Biochemist: The target is the Syd protein, and the binder is a 74-residue minibinder.

Target sequence: MSKYFNLRKEYFDKGVDFLFKTPYNEEVDSFIYQGEMDDEEEISWKPIEKNNKNDLTTIEERFEIKLHTSIDDYFNSYWFADLDGFIDNHYIRLEPVLPNIELDSFKSNLEGYENNHNKVDKTPIGVEGNGLIVVLDNVSGKVELEDFERGSFEAISDSLDELISNLKLQK

Starting binder sequence: MREAIRAVSKRVVAVAKETLEPTPEQKAELRAFAREQLPDYLPLDEIDDLFEFIFFHFLLKIHSDALRRRWLGQ

Modelled complex:
């Protein structure tokens, strides 16, 4: 993740000011924020390396699954509001890890996937620009795009680490 | 550069707040606006690439929960 946030800082320094702005959320612990909320109710944020580990075992027990180790690494690397960019011809946005709320959407995503598939063989971890869902295969650790209307999965990266390392802020 | 990016971003946000799925005409109007606002010393393909980044960044940031709910059967 540090490579990605360094790239994001480079684009911010060139004038892409929105890259470190996010809607203010009072449920989020304020240590990730910088400065004050503006007139549009947005605030600056900074990526912060995590020292503590989230325990995902309660989620694994609830869904009777073993999450791929890259999911554990993802939620235990940084606090951040945005992790988005281009990979090939796809624009993706991965789930934010915001203090105090980092697992809320993740749990809801797993429930939705289970409802659609009657199993949790893949873990939703983001969205794609044309309405596809970014999932991670729990066995292989490959990152895929789910097209629910076609009932198909297309592999886009061999791993989550490789995906994040290859994200670009230009097409 | 900063002022142009802010102007394009505001216009994209306004459209994204109205719809999950901007029409091809809406996206084309936004692209044309970006071409007017961004510095003309940039190659046209770099302007279009920056527009695509701005467009998708805000579309997904605003609508990630709605897209998730739509496609995950919520």
């Amino acid at each position: 993740m540090s490579k990605y946030f360094n790239l994001r800082k480079e684009y911010f320094d060139k004038g892409v000011d929105f890259l470190f702005k996010t809607p203010y959320n009072e449920e989020v612990d304020s240590f990730i924020y910088q400065g004050e909320m503006d007139d549009e109710e947005e605030i600056s944020w900074k990526p912060i390396e995590k020292n503590n580990k989230n325990d995902l075992t309660t989620i694994e027990e609830r869904f009777e699954i073993k999450l791929h180790t890259s999911i554990d690494d993802y939620f235990n690397s940084y606090w951040f509001a945005d992790l988005d960019g281009f990979i090939d011809n796809h624009y993706i946005r991965l789930e934010p890890v915001l203090p105090n709320i980092e697992l809320d959407s993740f749990k809801s995503n797993l429930e939705g996937y289970e409802n659609n598939h009657n199993k949790v063989d893949k873990t939703p971890i983001g969205v794609e620009g044309n309405g596809l869902i970014v999932v991670l295969d729990n066995v292989s650790g490959k990152v895929e795009l789910e097209d629910f209307e076609r009932g198909s999965f297309e592999a886009i990266s061999d791993s989550l680490d490789e995906l994040i390392s290859n994200l670009k802020l230009q097409k | 550069m900063r002022e142009a990016i802010r102007a394009v971003s505001k216009r994209v946000v306004a459209v994204a707040k109205e719809t999950l799925e901007p029409t091809p005409e809406q996206k084309a109007e936004l692209r044309a606006f970006a071409r007017e606002q961004l510095p003309d010393y940039l190659p046209l393909d770099e302007i279009d690439d920056l527009f695509e980044f701005i467009f998708f960044h805000f579309l997904l940031k605003i609508h990630s929960d709605a897209l998730r709910r739509r496609w995950l059967g919520q």

Where is the site?

Structural biologist: It spans the target's loop from Gly15 to Leu19, strand residues including Phe86, Tyr91 and Val127, and a helix bearing Asn109. The binder meets it with its first and third helices. All structures and outcomes here are predicted by a model, and none is measured.

Biochemist: The first step swaps the binder's Leu20 for glutamate, Leu20Glu. What happens?

Structural biologist: Predicted binding is essentially unchanged. Neither side chain at this loop position keeps hold of the target, so the starting design remains the parent sequence, the best so far, on which each step builds.

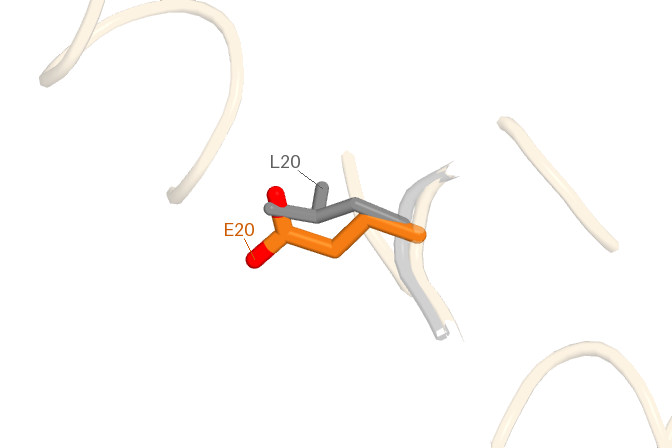
Leu20Glu, with the old side chain gray and the new one orange; target residues, blue in these close-ups, are too distant to appear. These views use one predicted model apiece and draw its polar contacts as dashes; the text goes by what most predictions agree on, which may be fewer bonds.

Biochemist: And Leu38Phe?

Structural biologist: It ranks about level and is not kept. This loop position also stays clear of the target, before and after.

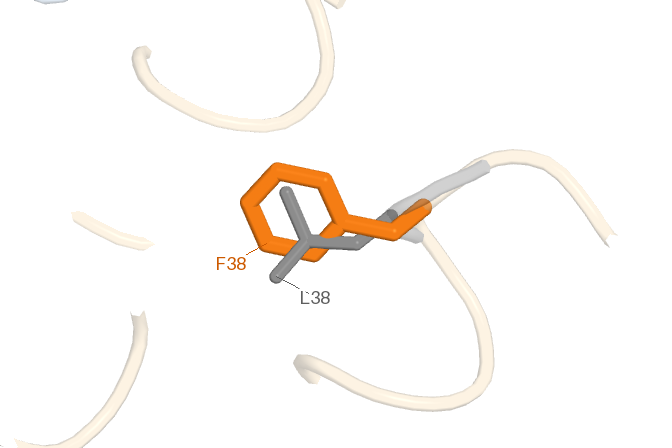
Leu38Phe, with no target residue near enough to draw.

Biochemist: What about Met1Arg, Phe58His, His63Asn and Ser64Gly together?

Structural biologist: They are predicted to improve binding, and become the parent sequence. At the binder's tip, Arg1 hydrogen-bonds to the backbone of target Lys14, a residue methionine only brushed. In helix 3, His58 rests against target Phe18 as phenylalanine did, position 63 remains out of contact, and Gly64 merely grazes target Val127. The new hydrogen bond may help, but no swap can be credited alone.

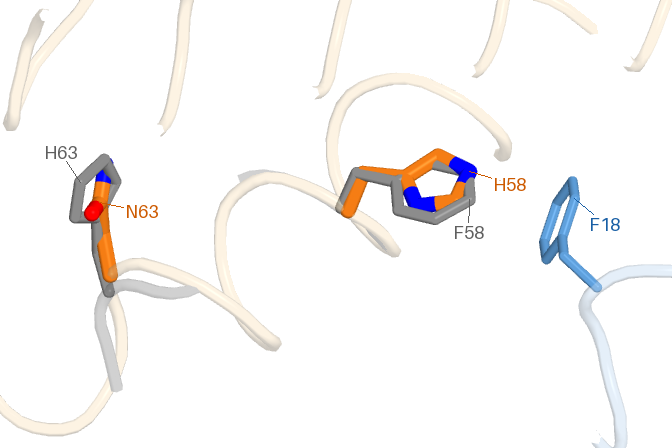
Phe58His and His63Asn, with target Phe18.

Biochemist: Next come Arg1Glu, Lys10Glu, Arg68Pro and Gln74Ile.

Structural biologist: That design ranks far lower, and the binder shifts position. Glu1 loses the bond to target Lys14. In helix 1, Glu10 trades a salt bridge with target Glu40 for a like charge near target Asp17. Pro68 gives up the salt bridge to target Glu95 and may distort helix 3, while the terminal Ile74 loses hydrogen bonds to target Ser108. Any of these could contribute, and all are dropped.

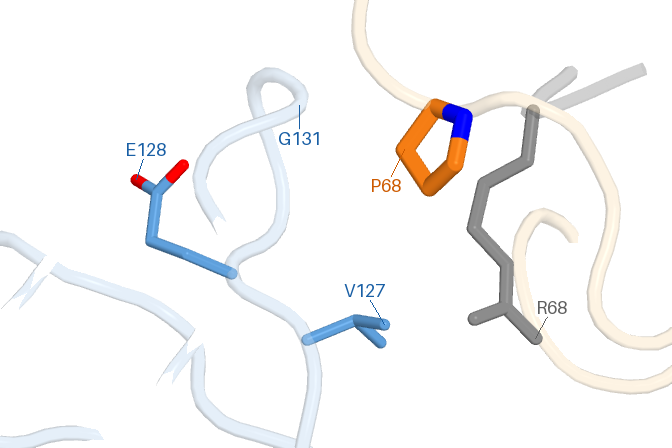
Arg68Pro, with the old binder overlaid on the new pose, beside target Val127, Glu128 and Gly131.

Biochemist: How does Phe33Tyr fare?

Structural biologist: It ranks higher and joins the parent sequence. Neither ring at this helix 2 position engages the target, so the effect is presumably indirect. Elsewhere, binder Phe56, Lys61 and Trp71 gain contact with target Asn130, Pro23 and Gly131 respectively, while other contacts fade. These changes don't clearly explain the gain.

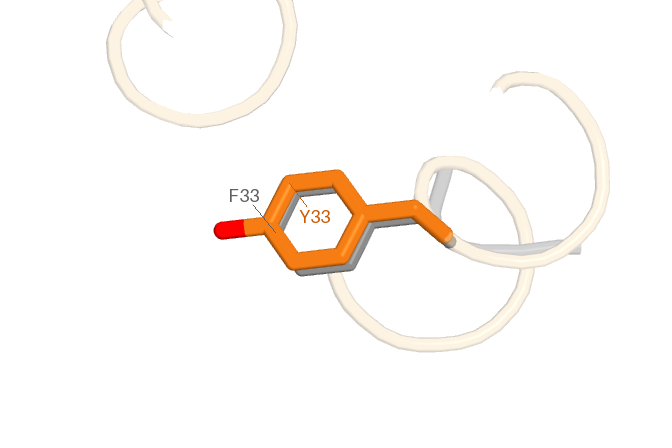
Phe33Tyr, with no target residue within drawing range.

Biochemist: Then Arg2Gln, Phe53Leu, Gly64Trp and Arg68Asn?

Structural biologist: Predicted binding hardly moves, so the parent sequence stays. Gln2, in helix 1, loses the salt bridge to target Asp17. In helix 3, Leu53 keeps target Phe86, Tyr91 and Leu169 but lets go of Leu19. Asn68 retains the hydrogen bond to target Asn109 without the bridge to Glu95. Trp64 spreads across the target around Arg93 and Val127 and hydrogen-bonds to Ser105. Gains and losses may cancel.

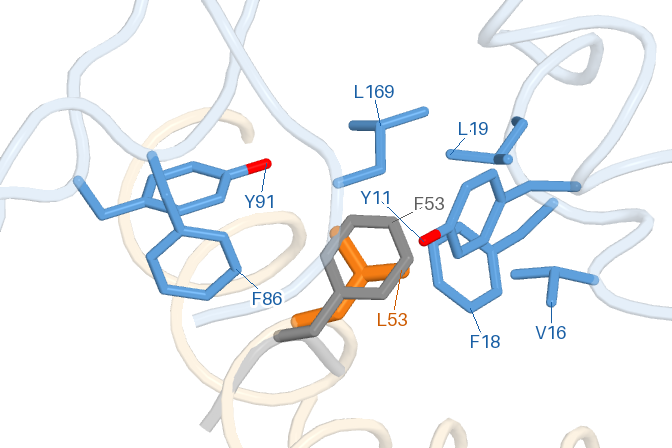
Phe53Leu among target residues including Leu19, Phe86, Tyr91 and Leu169.

Biochemist: What of Lys10His, Asp49Glu, Asp65Ser and Arg68Tyr?

Structural biologist: By the model, this design is much less likely to bind, and it is discarded. Position 10 only skims target Glu40 either way. In helix 3, Glu49 adds hydrogen bonds to target Gln170 and Lys171, and Ser65 loses a faint contact with target Ser105. Tyr68 lies against the target but forfeits the polar links to Glu95 and Asn109. That loss is a plausible cause, though it isn't isolated.

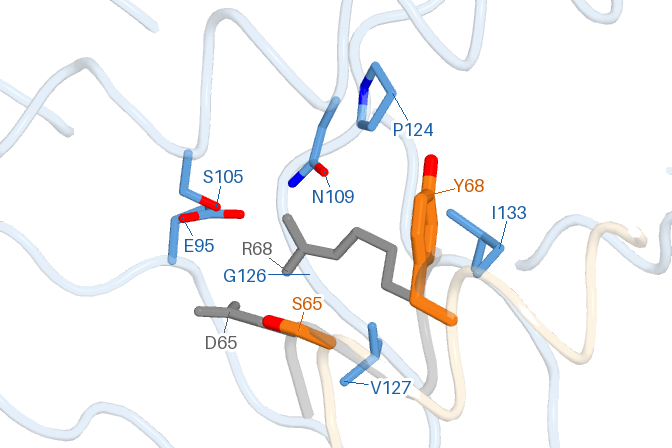
Arg68Tyr and Asp65Ser near target Glu95, Ser105, Asn109 and Val127.

Biochemist: And Leu59Phe by itself?

Structural biologist: Predicted binding is weaker, so leucine stays. Both side chains at this helix 3 position only graze target Gly129. Nearby, binder Phe56 loses target Asn130, and binder Lys61 exchanges target Pro23 for a salt bridge to Asp82. The ring may nudge the helix, but its own contacts don't explain the drop.

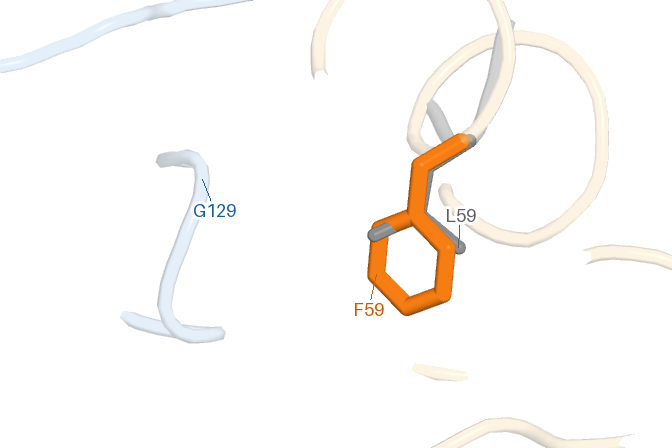
Leu59Phe beside target Gly129.

Biochemist: What does Leu60Glu do?

Structural biologist: It is predicted to impair binding severely and is rejected. From the middle of helix 3, leucine nestles against target Tyr91, Arg93, Val127 and Gly129. Glutamate keeps Tyr91 and Arg93 but loses the others, and binder Arg68 loses its polar links too. A carboxylate is costly to take out of water, which probably makes it a poor fit for this partly greasy patch.

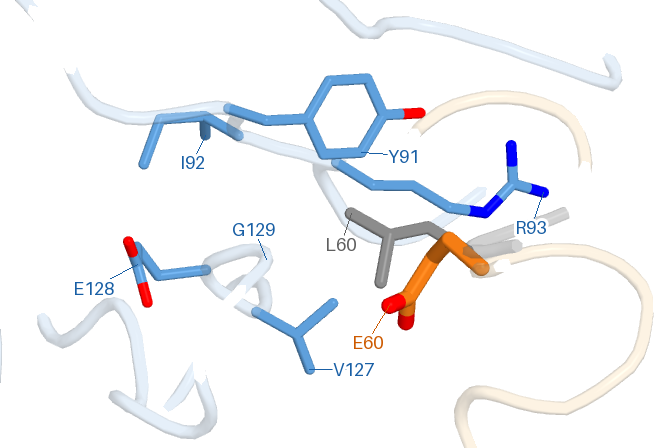
Leu60Glu with target Tyr91, Arg93, Val127 and Gly129.

Biochemist: How about Phe53Tyr?

Structural biologist: It ranks far lower, and phenylalanine is retained. Tyrosine keeps the contacts with target Leu19, Phe86, Tyr91 and Leu169 and adds Phe18, so lost contacts aren't the explanation. Its hydroxyl may be buried among hydrophobic groups without a hydrogen-bond partner. That would fit leucine being tolerated here, albeit alongside other swaps.

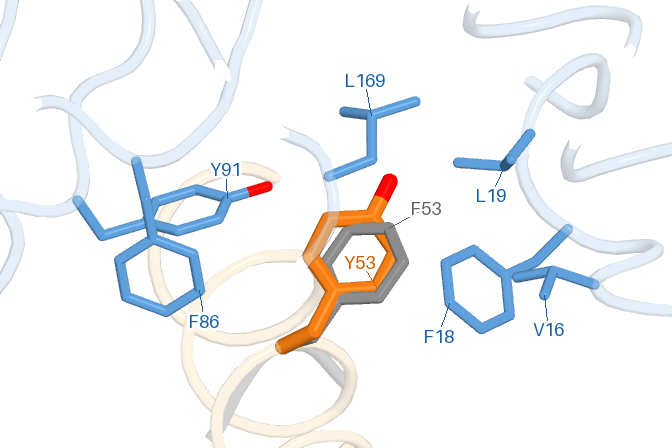
Phe53Tyr amid target Phe18, Leu19, Phe86, Tyr91 and Leu169.

Biochemist: Now Ile5Val, Phe56Ile, Leu60Phe and Leu72Val.

Structural biologist: The model gives weaker binding, and none is kept. Val5, in helix 1, still meets target Phe18. Along helix 3, Ile56 holds target Tyr91 and gains Phe86 but loses Gly129 and Asn130. Phe60 loses target Arg93, and Val72 lacks the backbone hydrogen bond to target Asn116. All remain hydrophobic, so shape may matter as well as greasiness.

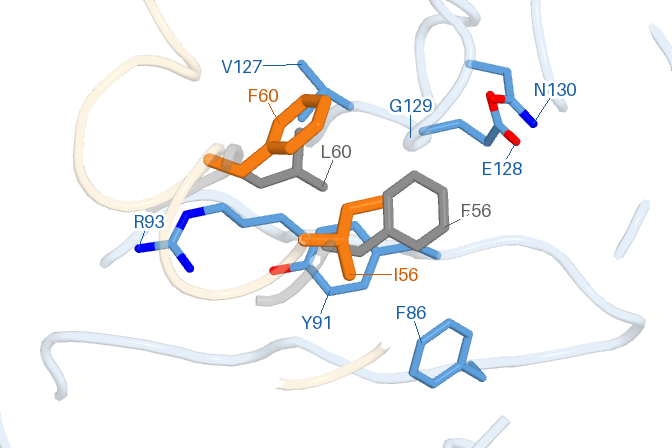
Leu60Phe and Phe56Ile near target Phe86, Tyr91, Arg93, Val127 and Gly129.

Biochemist: What follows from Arg2His, Ile5Ala, Asp65Leu and Leu72Phe?

Structural biologist: Predicted binding is much weaker, leaving the parent sequence in place. His2 makes a hydrogen bond to target Asp17 instead of a salt bridge, and the small Ala5 no longer reaches target Phe18. Leu65 loses the light touch on target Ser105. Phe72 leaves target Ile133 and Asn116 for Gly112. Both ends of the interface seem to loosen, but the blame can't be divided.

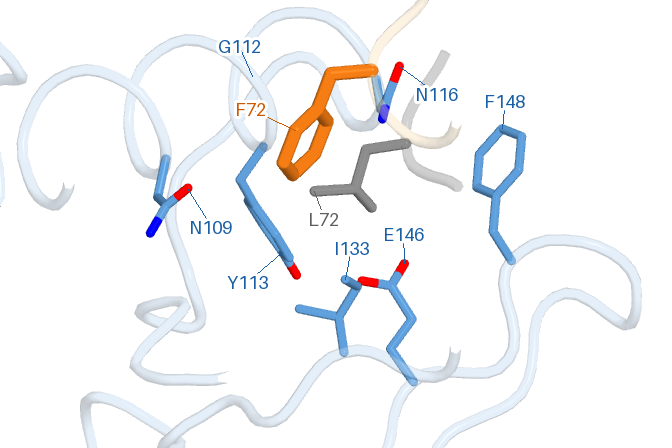
Leu72Phe near target Gly112, Asn116 and Ile133.

Biochemist: And Arg1Tyr?

Structural biologist: This swap ranks lower and is set aside. Arginine only brushes target Lys14 in the current parent sequence, whereas tyrosine lies against target Gly15. The contacts don't account for the result, though a positive charge may suit a region with target Asp13 and Asp17 nearby.

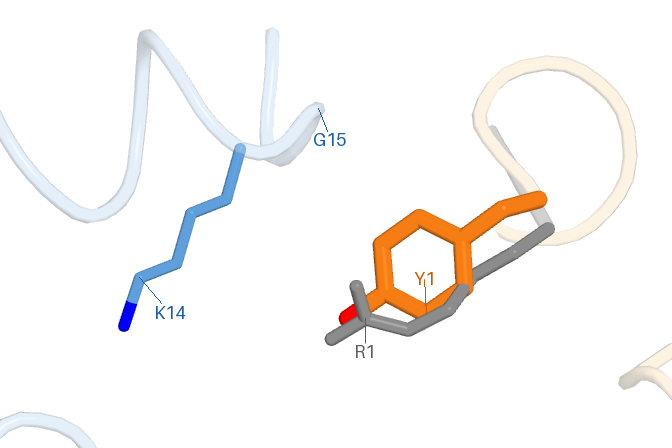
Arg1Tyr beside target Lys14 and Gly15.

Biochemist: What about Arg6Glu, Phe56Glu, Lys61Arg and Leu72Phe?

Structural biologist: Together they are predicted to impair binding greatly, and are not carried forward. Glu6, in helix 1, loses the salt bridge to target Asp17. Glu56 sets a charge against target Phe86 and Tyr91 and lets go of Gly129 and Asn130. Arg61 bridges to target Glu42, abandoning the Lys21 backbone, Pro23 and Arg93. Phe72 again leaves target Ile133 and Asn116, now for Asn109, Gly112 and Tyr113. The glutamates look chemically mismatched, but neither is isolated.

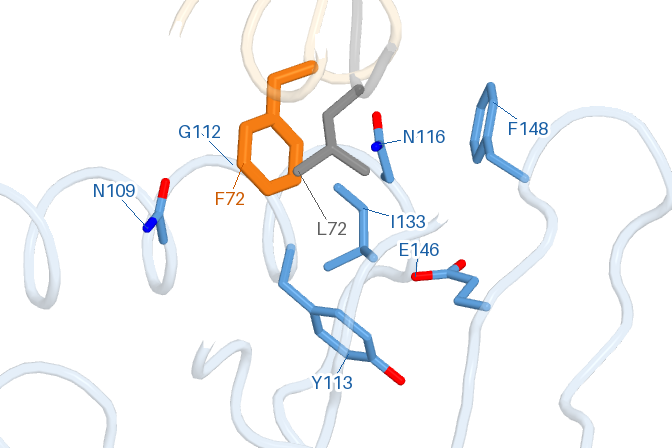
Leu72Phe with target Asn109, Gly112, Tyr113 and Ile133.

Biochemist: How does His57Met come out?

Structural biologist: The model makes binding far less likely, so histidine stays. From helix 3, it leans on target Phe18 and hydrogen-bonds to target Asp84. Methionine keeps Phe18 and adds target Tyr91, but cannot supply that bond. Leaving the aspartate without its partner probably costs more than the extra packing returns.

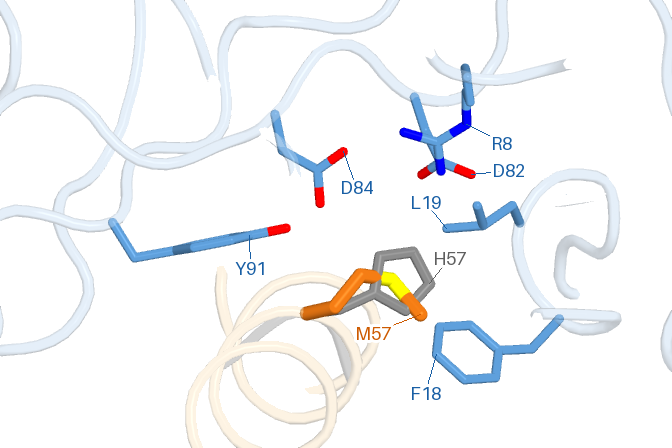
His57Met near target Phe18, Asp84 and Tyr91.

Biochemist: And His58Leu, Gly64Pro, Leu72Phe and Gln74Arg?

Structural biologist: They rank far lower and are dropped. Leu58 still rests on target Phe18. Pro64 loses the slight contact with target Val127 and, lacking a backbone NH, may kink helix 3. Phe72 again trades target Ile133 and Asn116 for Gly112, while Arg74 loses glutamine's hydrogen bond to that glycine's backbone. Every design with Phe72 fares badly, but always with other swaps present.

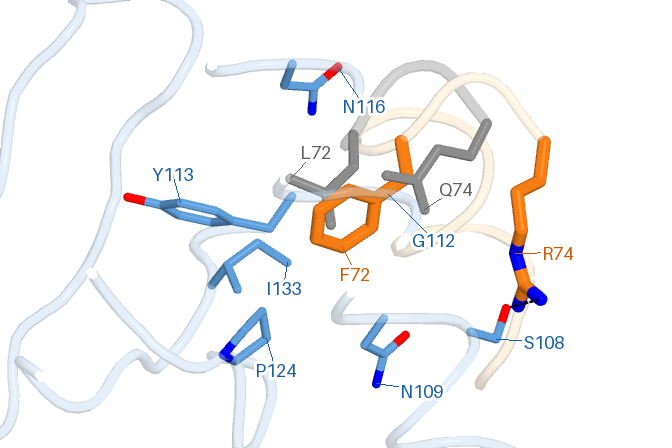
Leu72Phe and Gln74Arg near target Gly112, Asn116 and Ile133.

Biochemist: Which design is best overall?

Structural biologist: The one carrying Met1Arg, Phe33Tyr, Phe58His, His63Asn and Ser64Gly. It ranks far above the start, and its predicted interface is confident.

Final binder sequence: RREAIRAVSKRVVAVAKETLEPTPEQKAELRAYAREQLPDYLPLDEIDDLFEFIFFHHLLKINGDALRRRWLGQ

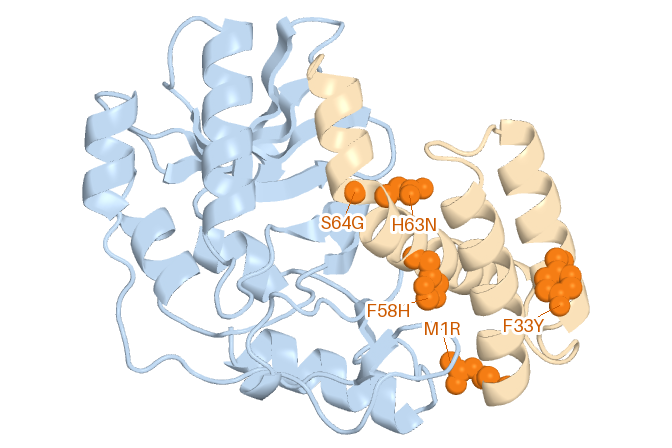
The final complex, with the target pale blue, the binder pale orange and side chains that differ from the start as orange spheres.

Biochemist: So what does this target want from a binder?

Structural biologist: The predictions favor a third helix that combines hydrophobic packing with well-placed polar groups. Single swaps give the clearest evidence: a nonpolar Phe53 against target Phe86, Tyr91 and Leu169, Leu60 against target Tyr91 and Val127, and His57 donating a hydrogen bond to target Asp84. They also favor Arg1 over tyrosine and, away from the interface, Tyr33 over phenylalanine.

Grouped swaps suggest, less firmly, keeping an aromatic Phe56 by target Tyr91 and Gly129, Lys61 at the target's Lys21 backbone, a hydrogen-bonding side chain at 68 for target Asn109, and Leu72 on target Ile133. In helix 1, the favored design has Ile5 against target Phe18, with Arg2 and Arg6 paired to target Asp17.

The predictions argue against a hydroxyl at binder position 53, a negative charge at 60, methionine at 57 and a ring at 59. More tentatively, they disfavor phenylalanine at 72, prolines in helix 3 and acidic residues facing target Asp17.